# Side-chain replacements in a nanobody designed against methionyl-tRNA formyltransferase

The target was methionyl-tRNA formyltransferase from Bacillota, possibly a single domain of it.

Target sequence: MRVIFMGTTPFSVVILQQLLDDGHEVVAVVTQPDRPFGRKRILKASPVKELALERGIDVLQPERIRDSVEDVLSYKPDLIMTCAYGQLVPRKILEAPKYLALNVHASLLPKYRGGAPMHWSIIKGEKETGVTLMRMDVGMDSGGMLSSRTVQIEDEDMMSDVEAKLMEVSKSLIHTDLPLYLDGKLDFVEQDPDQVTFAYTISREDEYIDFSRNVVDVYNHIRGLIS

Starting nanobody, numbered sequentially like the target: QVKLQESGGGLVQPGGSLRLSCASSVPISIFNLLGWYRQAPGKQRELVAGIFRRGNTVYADSVKGRFTISRDDAKNTVFLQMNSLTTEDTAVYYCNAFKMTRYSSPAYWGQGTQVTVSS

The predicted pose of the binder on its target:
């Protein structure tokens, strides 16, 4: 079975590594182009590109994935797995594989659709969060859900603590639940629209802390922004 | 009653350094977050630096690499080492301590200390 993986971040690398450790044939990775990094602004490869090169896996880095549909599909994927890729993937790509396109989203969907679910879960004072294995759709994080794993957000957890917990449980999500999906033992469940909430990318305005607010909310705002 | 007292403010030339101190009337180990905030005339109070009970630190982008927050639990004191000061750092600096509790989760503020950076 031929898999394409799409992802850019250190969180994405955990998913790719688990696919490889489980013996899935990853025929290509798609990641964001190299970006300036650090004070010298030297171009740096994404963590996903670094792992792919180490393992001899072909790398695609389109500026706009919508312009590379034929390149992606030339790999003839049976499954597309995505995690924190950072571009909207065209429907033609999402629907081409036999097993469709899946995504690992860092929230307990339908809550916290969007680009910053880990930050917002902490800022909003949630006592738990998790990862959801779900169908990629053209809407933002709106596809059917297959399964999830829950972690606790402790009172002193920072962003990095929550991210580490989510990385750890994502391993079992992929190791156990992906084979169940491929064997036809998991079905998509539609997200309840009445339960949807959003976790938009953190803006400059979101980084402002209003100290007239409830002190618990202030505390959660600060610890949710710490990297 | 928790009382916080800042000291170490003053007048300094651009490029200079100051060290602020904040003495607490109670053990600082009881606070989840200790921090320094500042307010320039006509501007909103902003976070400068914070230090958690666990030792993790947070800094505003404008001071990162120049300012260092630290704590001495034996002395019940929080420090802010300010290096490479510019006129943009002129403000009243406030010490803040936050304790998470089930009901009130209070935050305590010092009265502030003036830092003035001018040539």
């Amino acid at each position: 079975m031929r898999v394409i993986f799409m992802g850019t971040t250190p969180f994405s690398v955990v998913i790719l590594q688990q696919l490889l450790d489980d013996g899935h044939e990853v025929v290509a990775v798609v990641t964001q182009p190299d970006r300036p990094f650090g004070r010298k602004r030297i171009l740096k490869a994404s963590p996903v590109k670094e792992l792919a090169l180490e393992r001899g896996i072909d790398v695609l880095q389109p500026e706009r994935i919508r312009d590379s549909v034929e390149d992606v599909l030339s790999y003839k994927p049976d499954l597309i797995m995505t995690c924190a890729y950072g571009q909207l993937v065209p429907r033609k790509i999402l629907e081409a594989p036999k097993y469709l396109a899946l995504n690992v989203h860092a929230s307990l969907l339908p809550k916290y659709r969007g680009g910053a679910p880990m930050h917002w879960s902490i800022i909003k004072g949630e006592k738990e969060t998790g990862v959801t294995l779900m169908r990629m759709d053209v809407g933002m994080d709106s596809g059917g859900m297959l399964s999830s794993r829950t972690v606790q957000i402790e009172d002193e957890d920072m962003m990095s603590d929550v991210e580490a917990k989510l990385m750890e449980v994502s391993k079992s999500l992929i190791h156990t639940d992906l084979p169940l999906y491929l064997d036809g033992k998991l079905d998509f469940v539609e997200q309840d629209p009445d339960q949807v909430t959003f976790a938009y990318t953190i803006s400059r305005e979101d980084e402002y802390i209003d100290f007239s607010r409830n002190v618990v909310d202030v505390y959660n705002h600060i610890r949710g922004l710490i990297s | 009653q928790v009382k916080l007292q800042e000291s170490g403010g003053g007048l300094v030339q651009p490029g200079g350094s100051l060290r602020l101190s904040c003495a607490s009337s109670v053990p600082i180990s009881i606070f989840n977050l200790l921090g320094w905030y500042r307010q320039a005339p006509g501007k909103q109070r902003e976070l400068v630096a914070g230090i958690f009970r666990r030792g993790n630190t947070v800094y505003a982008d404008s001071v990162k690499g120049r300012f260092t927050i630290s704590r001495d639990d034996a002395k019940n004191t929080v420090f802010l080492q300010m290096n490479s000061l510019t006129t943009e750092d002129t403000a009243v600096y406030y010490c803040n301590a936050f304790k998470m509790t089930r009901y009130s989760s209070p935050a305590y503020w010092g009265q502030g200390t003036q830092v003035t950076v001018s040539s």

All structures and effects on binding were computed, not measured.

## 1. F98L

Phe98, in the binder's CDR3, rested against target Val215 and Tyr219. Its replacement by leucine was predicted to be strongly beneficial, and this candidate became the parent sequence. Leu98 kept both partners and added Val216. The binder also shifted, bringing its framework residues Gln44, Glu46 and Leu47 against target Phe211 and Ser212, with a backbone hydrogen bond between Leu47 and Phe211. The smaller side chain may have allowed this seating.

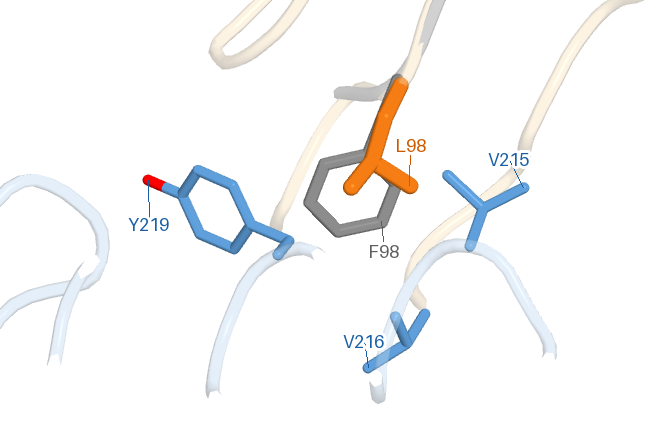
F98L beside target Val215, Val216 and Tyr219, with the earlier binder superposed on the new pose (old side chain gray, new orange, target blue). These views use one predicted model apiece and draw its polar contacts as dashes; the text follows the consensus of the predictions, so the two can differ.

## 2. N56R and L98I

Binder Asn56 touched target Met158, while Leu98 contacted the helical patch of Val215, Val216 and Tyr219. The candidate underperformed severely in silico and was discarded. It could not be placed reliably on the target, so contacts offered no explanation.

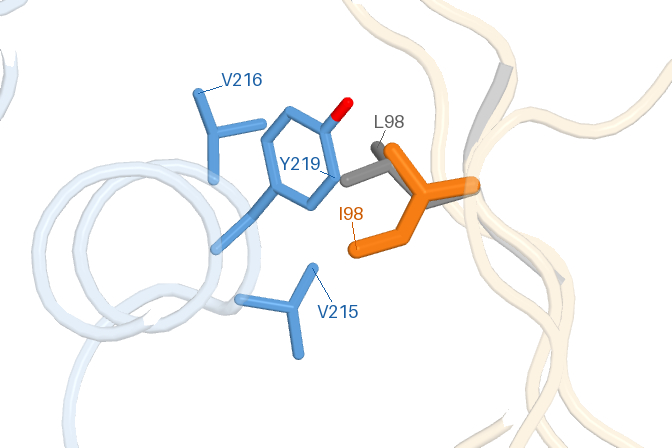
L98I beside target Val215, Val216 and Tyr219.

## 3. M100Q

Met100 in CDR3 lay against target Asp155, Val216 and Tyr219. The glutamine variant was expected to be a much weaker binder and was not retained. Gln100 still reached Asp155 and Tyr219 but lost Val216, suggesting that, in this background, a polar amide substituted poorly for methionine's nonpolar contact.

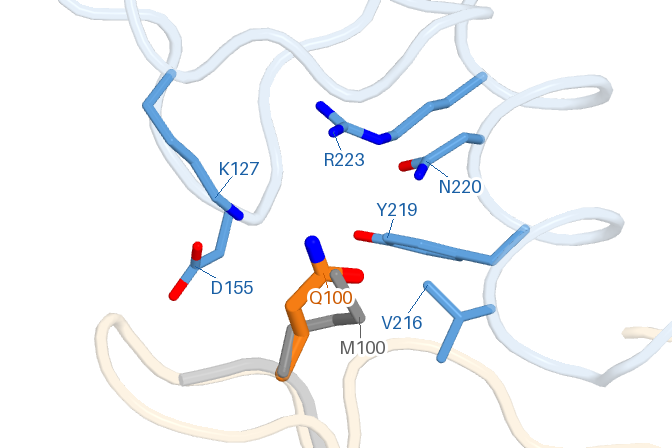
M100Q among target Lys127, Asp155, Val216, Tyr219, Asn220 and Arg223.

## 4. F52L and A107S

Phe52 in CDR2 contacted target Met158, Tyr219, Ile222 and Ile226, and Ala107 in CDR3 touched Val215. The candidate outperformed the parent sequence in silico, and both replacements were carried forward. Leu52 kept Tyr219 and Ile222, while Ser107 only grazed Val215. Binder Leu33, Arg54 and Asn56 gained contacts with target Ile222, Met158 and Ile226, respectively. Removing the ring perhaps let these neighbours settle closer, although neither replacement was tested alone.

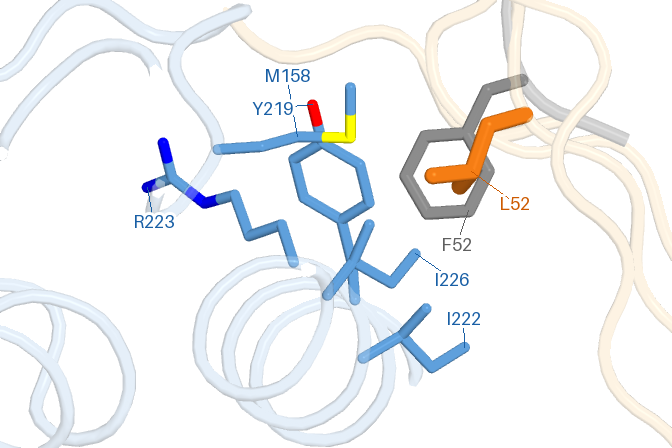
F52L among target Met158, Tyr219, Ile222, Arg223 and Ile226.

## 5. R54D and Y59F

In CDR2, Arg54 formed salt bridges with target Glu156 and Asp161 and leaned on Met158, whereas Tyr59 scarcely reached Phe211. The pair was predicted to be deleterious and was dropped. Asp54 merely brushed Met158, and Phe59 remained peripheral. Reversing the charge beside an acidic surface was the likelier cause.

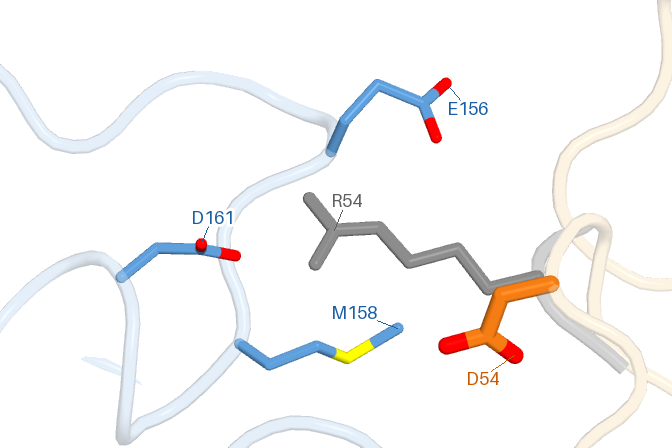
R54D near target Glu156, Met158 and Asp161.

## 6. R54K and L98M

Binder Arg54 bridged target Glu156 and Asp161, and Leu98 occupied the helical patch. With lysine and methionine in their places, the candidate fell far below the parent sequence in silico. Lys54 retained Asp161 and Met158 but not Glu156; Met98 missed target Val216, as did binder Met100. Lysine may span the acids less well than arginine's broad guanidinium group, but either replacement could have caused the decline.

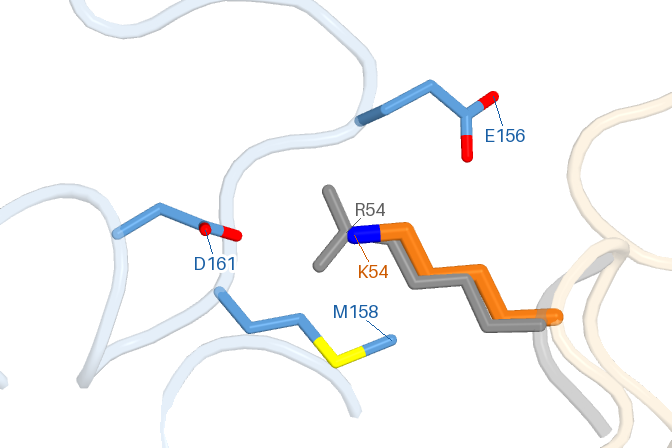
R54K near target Glu156, Met158 and Asp161.

## 7. L52N and L98Y

Binder Leu52 contacted target Tyr219 and Ile222, and Leu98 met Val215, Val216 and Tyr219. Replacing both was predicted to be highly deleterious, so the leucines stayed. No dependable model of the complex emerged, leaving the effects of added polarity and added bulk unresolved.

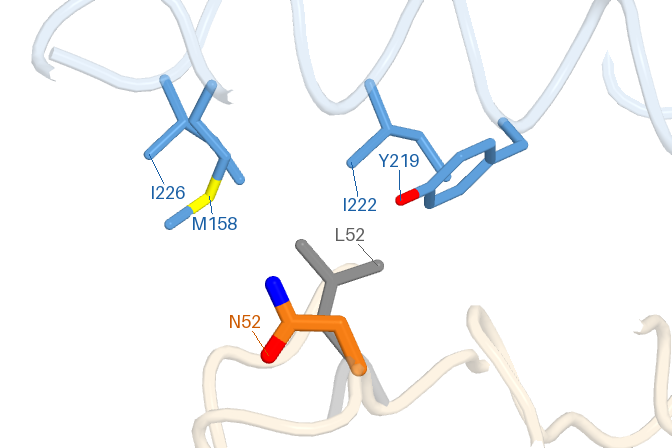
L52N, superposed on the earlier pose, near target Met158, Tyr219, Ile222 and Ile226.

## 8. M100Q and S104D

Binder Met100 touched target Asp155, Val216 and Tyr219, while Ser104, also in CDR3, had no consistent partner. This candidate was expected to be a stronger binder and became the parent sequence. Gln100 only skimmed Asp155 and Val216, and Asp104 found no stable contact. Framework Tyr37 and Glu46 gained target Val215 and Ser212, respectively, while binder Leu33 lost Ile222 and contacts around target Glu156 rearranged.

These changes did not clearly explain the gain. Since M100Q alone had underperformed, the difference presumably lay in S104D or the intervening F52L and A107S.

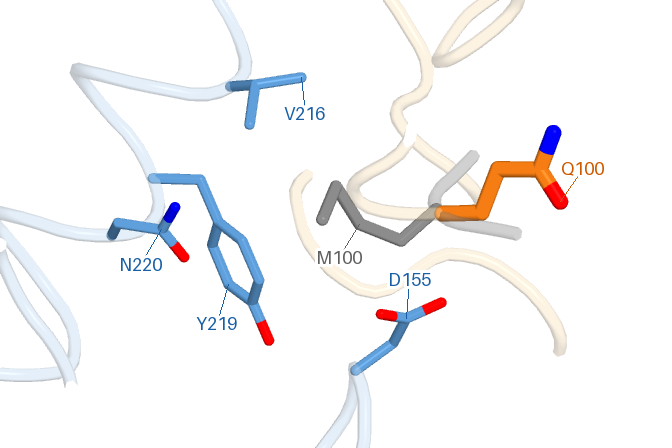
M100Q among target Asp155, Val216, Tyr219 and Asn220.

## 9. L33G and Y103R

Leu33 in CDR1 touched target Tyr219; Tyr103 in CDR3 lay across Asn214, Val216 and Asp217, hydrogen-bonding to the last. The candidate underperformed markedly in silico and was set aside. Gly33 hardly reached Tyr219, and Arg103 grazed target Lys124 and Val216 without pairing with Asp217. Lost packing at either site probably outweighed new hydrogen bonds from binder Thr101 to target Asn220 and Arg223.

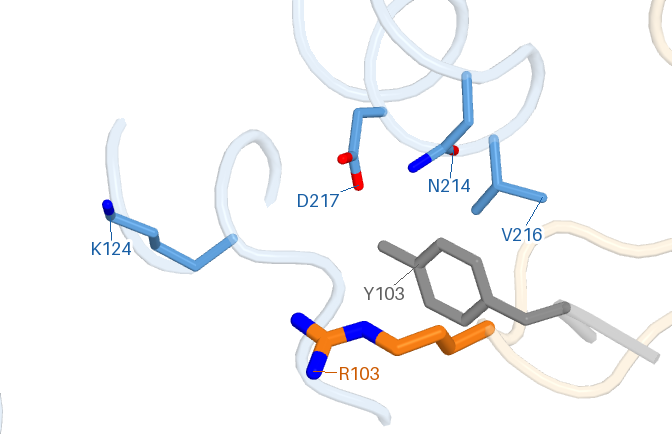
Y103R near target Lys124, Asn214, Val216 and Asp217.

## 10. L98Y

Binder Leu98, seated on target Val215, Val216 and Tyr219, was replaced alone. Tyrosine was predicted to be strongly deleterious and was rejected. It kept the same partners, but binder Asn32, Tyr37 and Glu46 lost their respective contacts with target Glu156, Val215 and Ser212. The ring's bulk may have disturbed the wider fit, consistent with leucine's earlier advantage over phenylalanine.

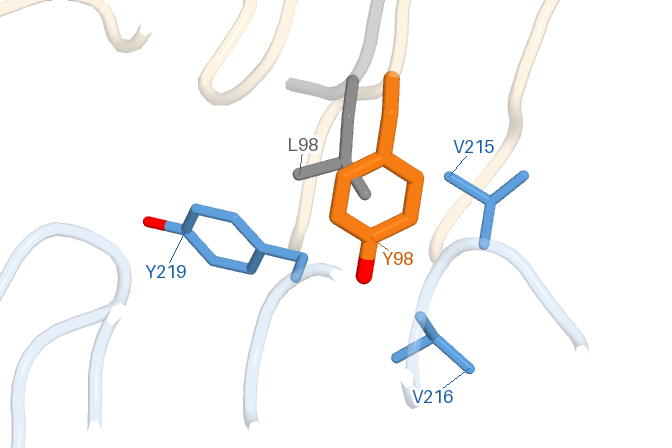
L98Y beside target Val215, Val216 and Tyr219.

## 11. L52F and L98F

Binder Leu52 now touched target Met158, Tyr219 and Ile222, and Leu98 held the helical patch. Restoring both phenylalanines was expected to give a far weaker binder, so the parent sequence stood. The rings reached the same residues, and binder Arg53 gained a salt bridge to target Glu156, but binder Asn32, Tyr37 and Asn56 lost contacts. Excess bulk was again plausible, though the positions' contributions could not be separated.

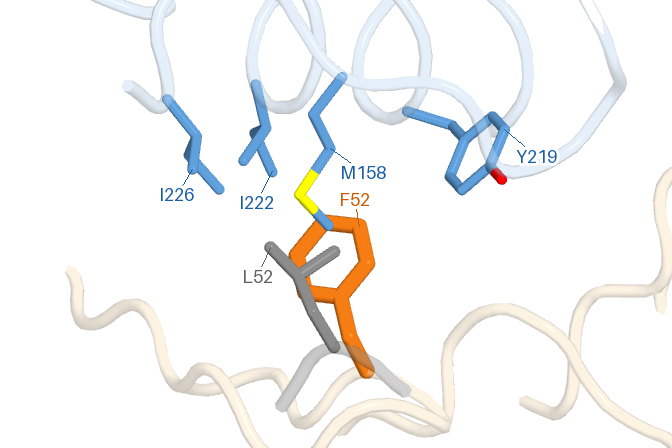
L52F among target Met158, Tyr219, Ile222 and Ile226.

## 12. Y103F

Binder Tyr103 contacted target Asn214 and Val216 and hydrogen-bonded to Asp217. Removing its hydroxyl was predicted to be deleterious, and tyrosine was kept. Phe103 made no persistent contact, and binder Leu98 lost Val216, suggesting that the hydrogen bond had anchored the ring.

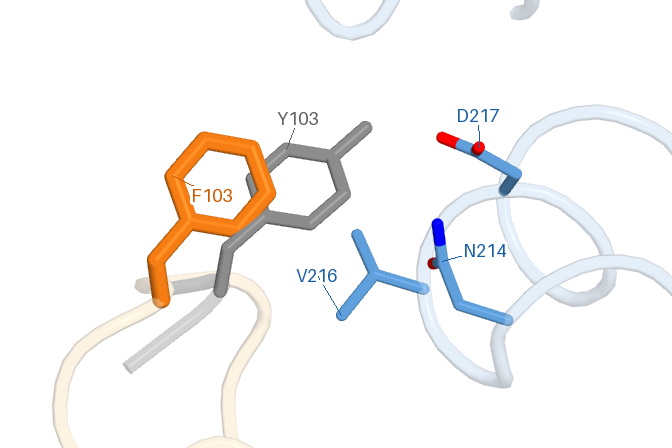
Y103F near target Asn214, Val216 and Asp217.

## 13. T101D and S107Q

In CDR3, Thr101 hydrogen-bonded to target Lys127 and Asp155 and touched Tyr219, while Ser107 brushed Val215. The candidate underperformed greatly in silico and was discarded. Gln107 packed against Val215, but Asp101 retained only a marginal contact with Asp155. Lost hydrogen bonds and repulsion between the carboxylates were likely causes, although T101D was not tested alone.

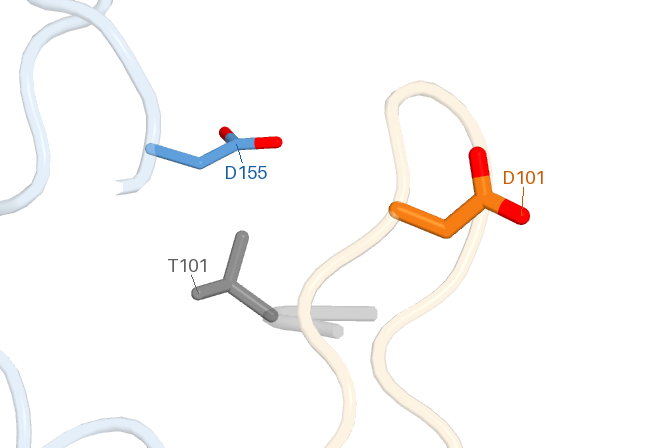
T101D near target Asp155, with the earlier binder superposed on the new pose.

## 14. N56R and V58G

In CDR2, Asn56 touched target Ile226 and Val58 touched Ile222. The double replacement was expected to produce a much weaker binder and was not adopted. Arg56 hydrogen-bonded to the target backbone at Ile222, Leu225 and Ile226, but Gly58 lost Ile222, and framework Gln44 and Glu46 left target Ser212. The new bonds apparently did not compensate for the lost packing.

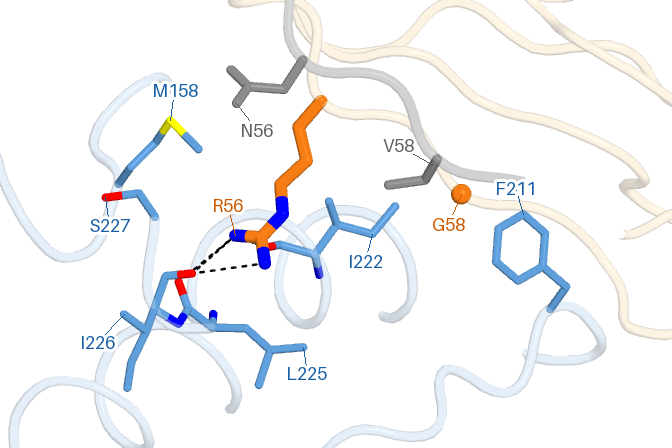
N56R and V58G among target Met158, Phe211, Ile222, Leu225, Ile226 and Ser227.

## The resulting design and the target's preferences

Candidate 8 was the best overall. Carrying F52L, F98L, M100Q, S104D and A107S, it far outperformed the starting nanobody in silico, with a confidently modelled interface.

Final sequence: QVKLQESGGGLVQPGGSLRLSCASSVPISIFNLLGWYRQAPGKQRELVAGILRRGNTVYADSVKGRFTISRDDAKNTVFLQMNSLTTEDTAVYYCNALKQTRYDSPSYWGQGTQVTVSS

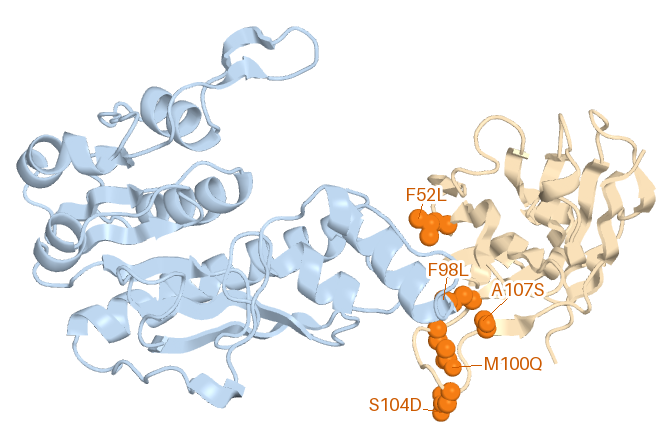
The final complex, with the target pale blue, the binder pale orange and side chains differing from the start as orange spheres.

The predictions favored moderately sized hydrophobic side chains against the target's helical surface: leucine at binder position 98, facing Val215, Val216 and Tyr219, and, less certainly, at 52, facing Met158, Tyr219 and Ile222. Around this core they favored specific polar pairings: binder Tyr103 with target Asp217 and, on evidence from double replacements only, Thr101 with Lys127 and Asp155, and Arg54 with Asp161. Framework contacts with target Phe211 and Ser212 extended the interface, while binder Gln100 was favored only in combination with other replacements.

The predictions disfavored aromatic residues at binder position 98 and loss of the Tyr103 hydroxyl. They also disfavored candidates with aspartate at 54 or 101, beside the target's acids, or glycine in place of the packing side chains at 33 or 58.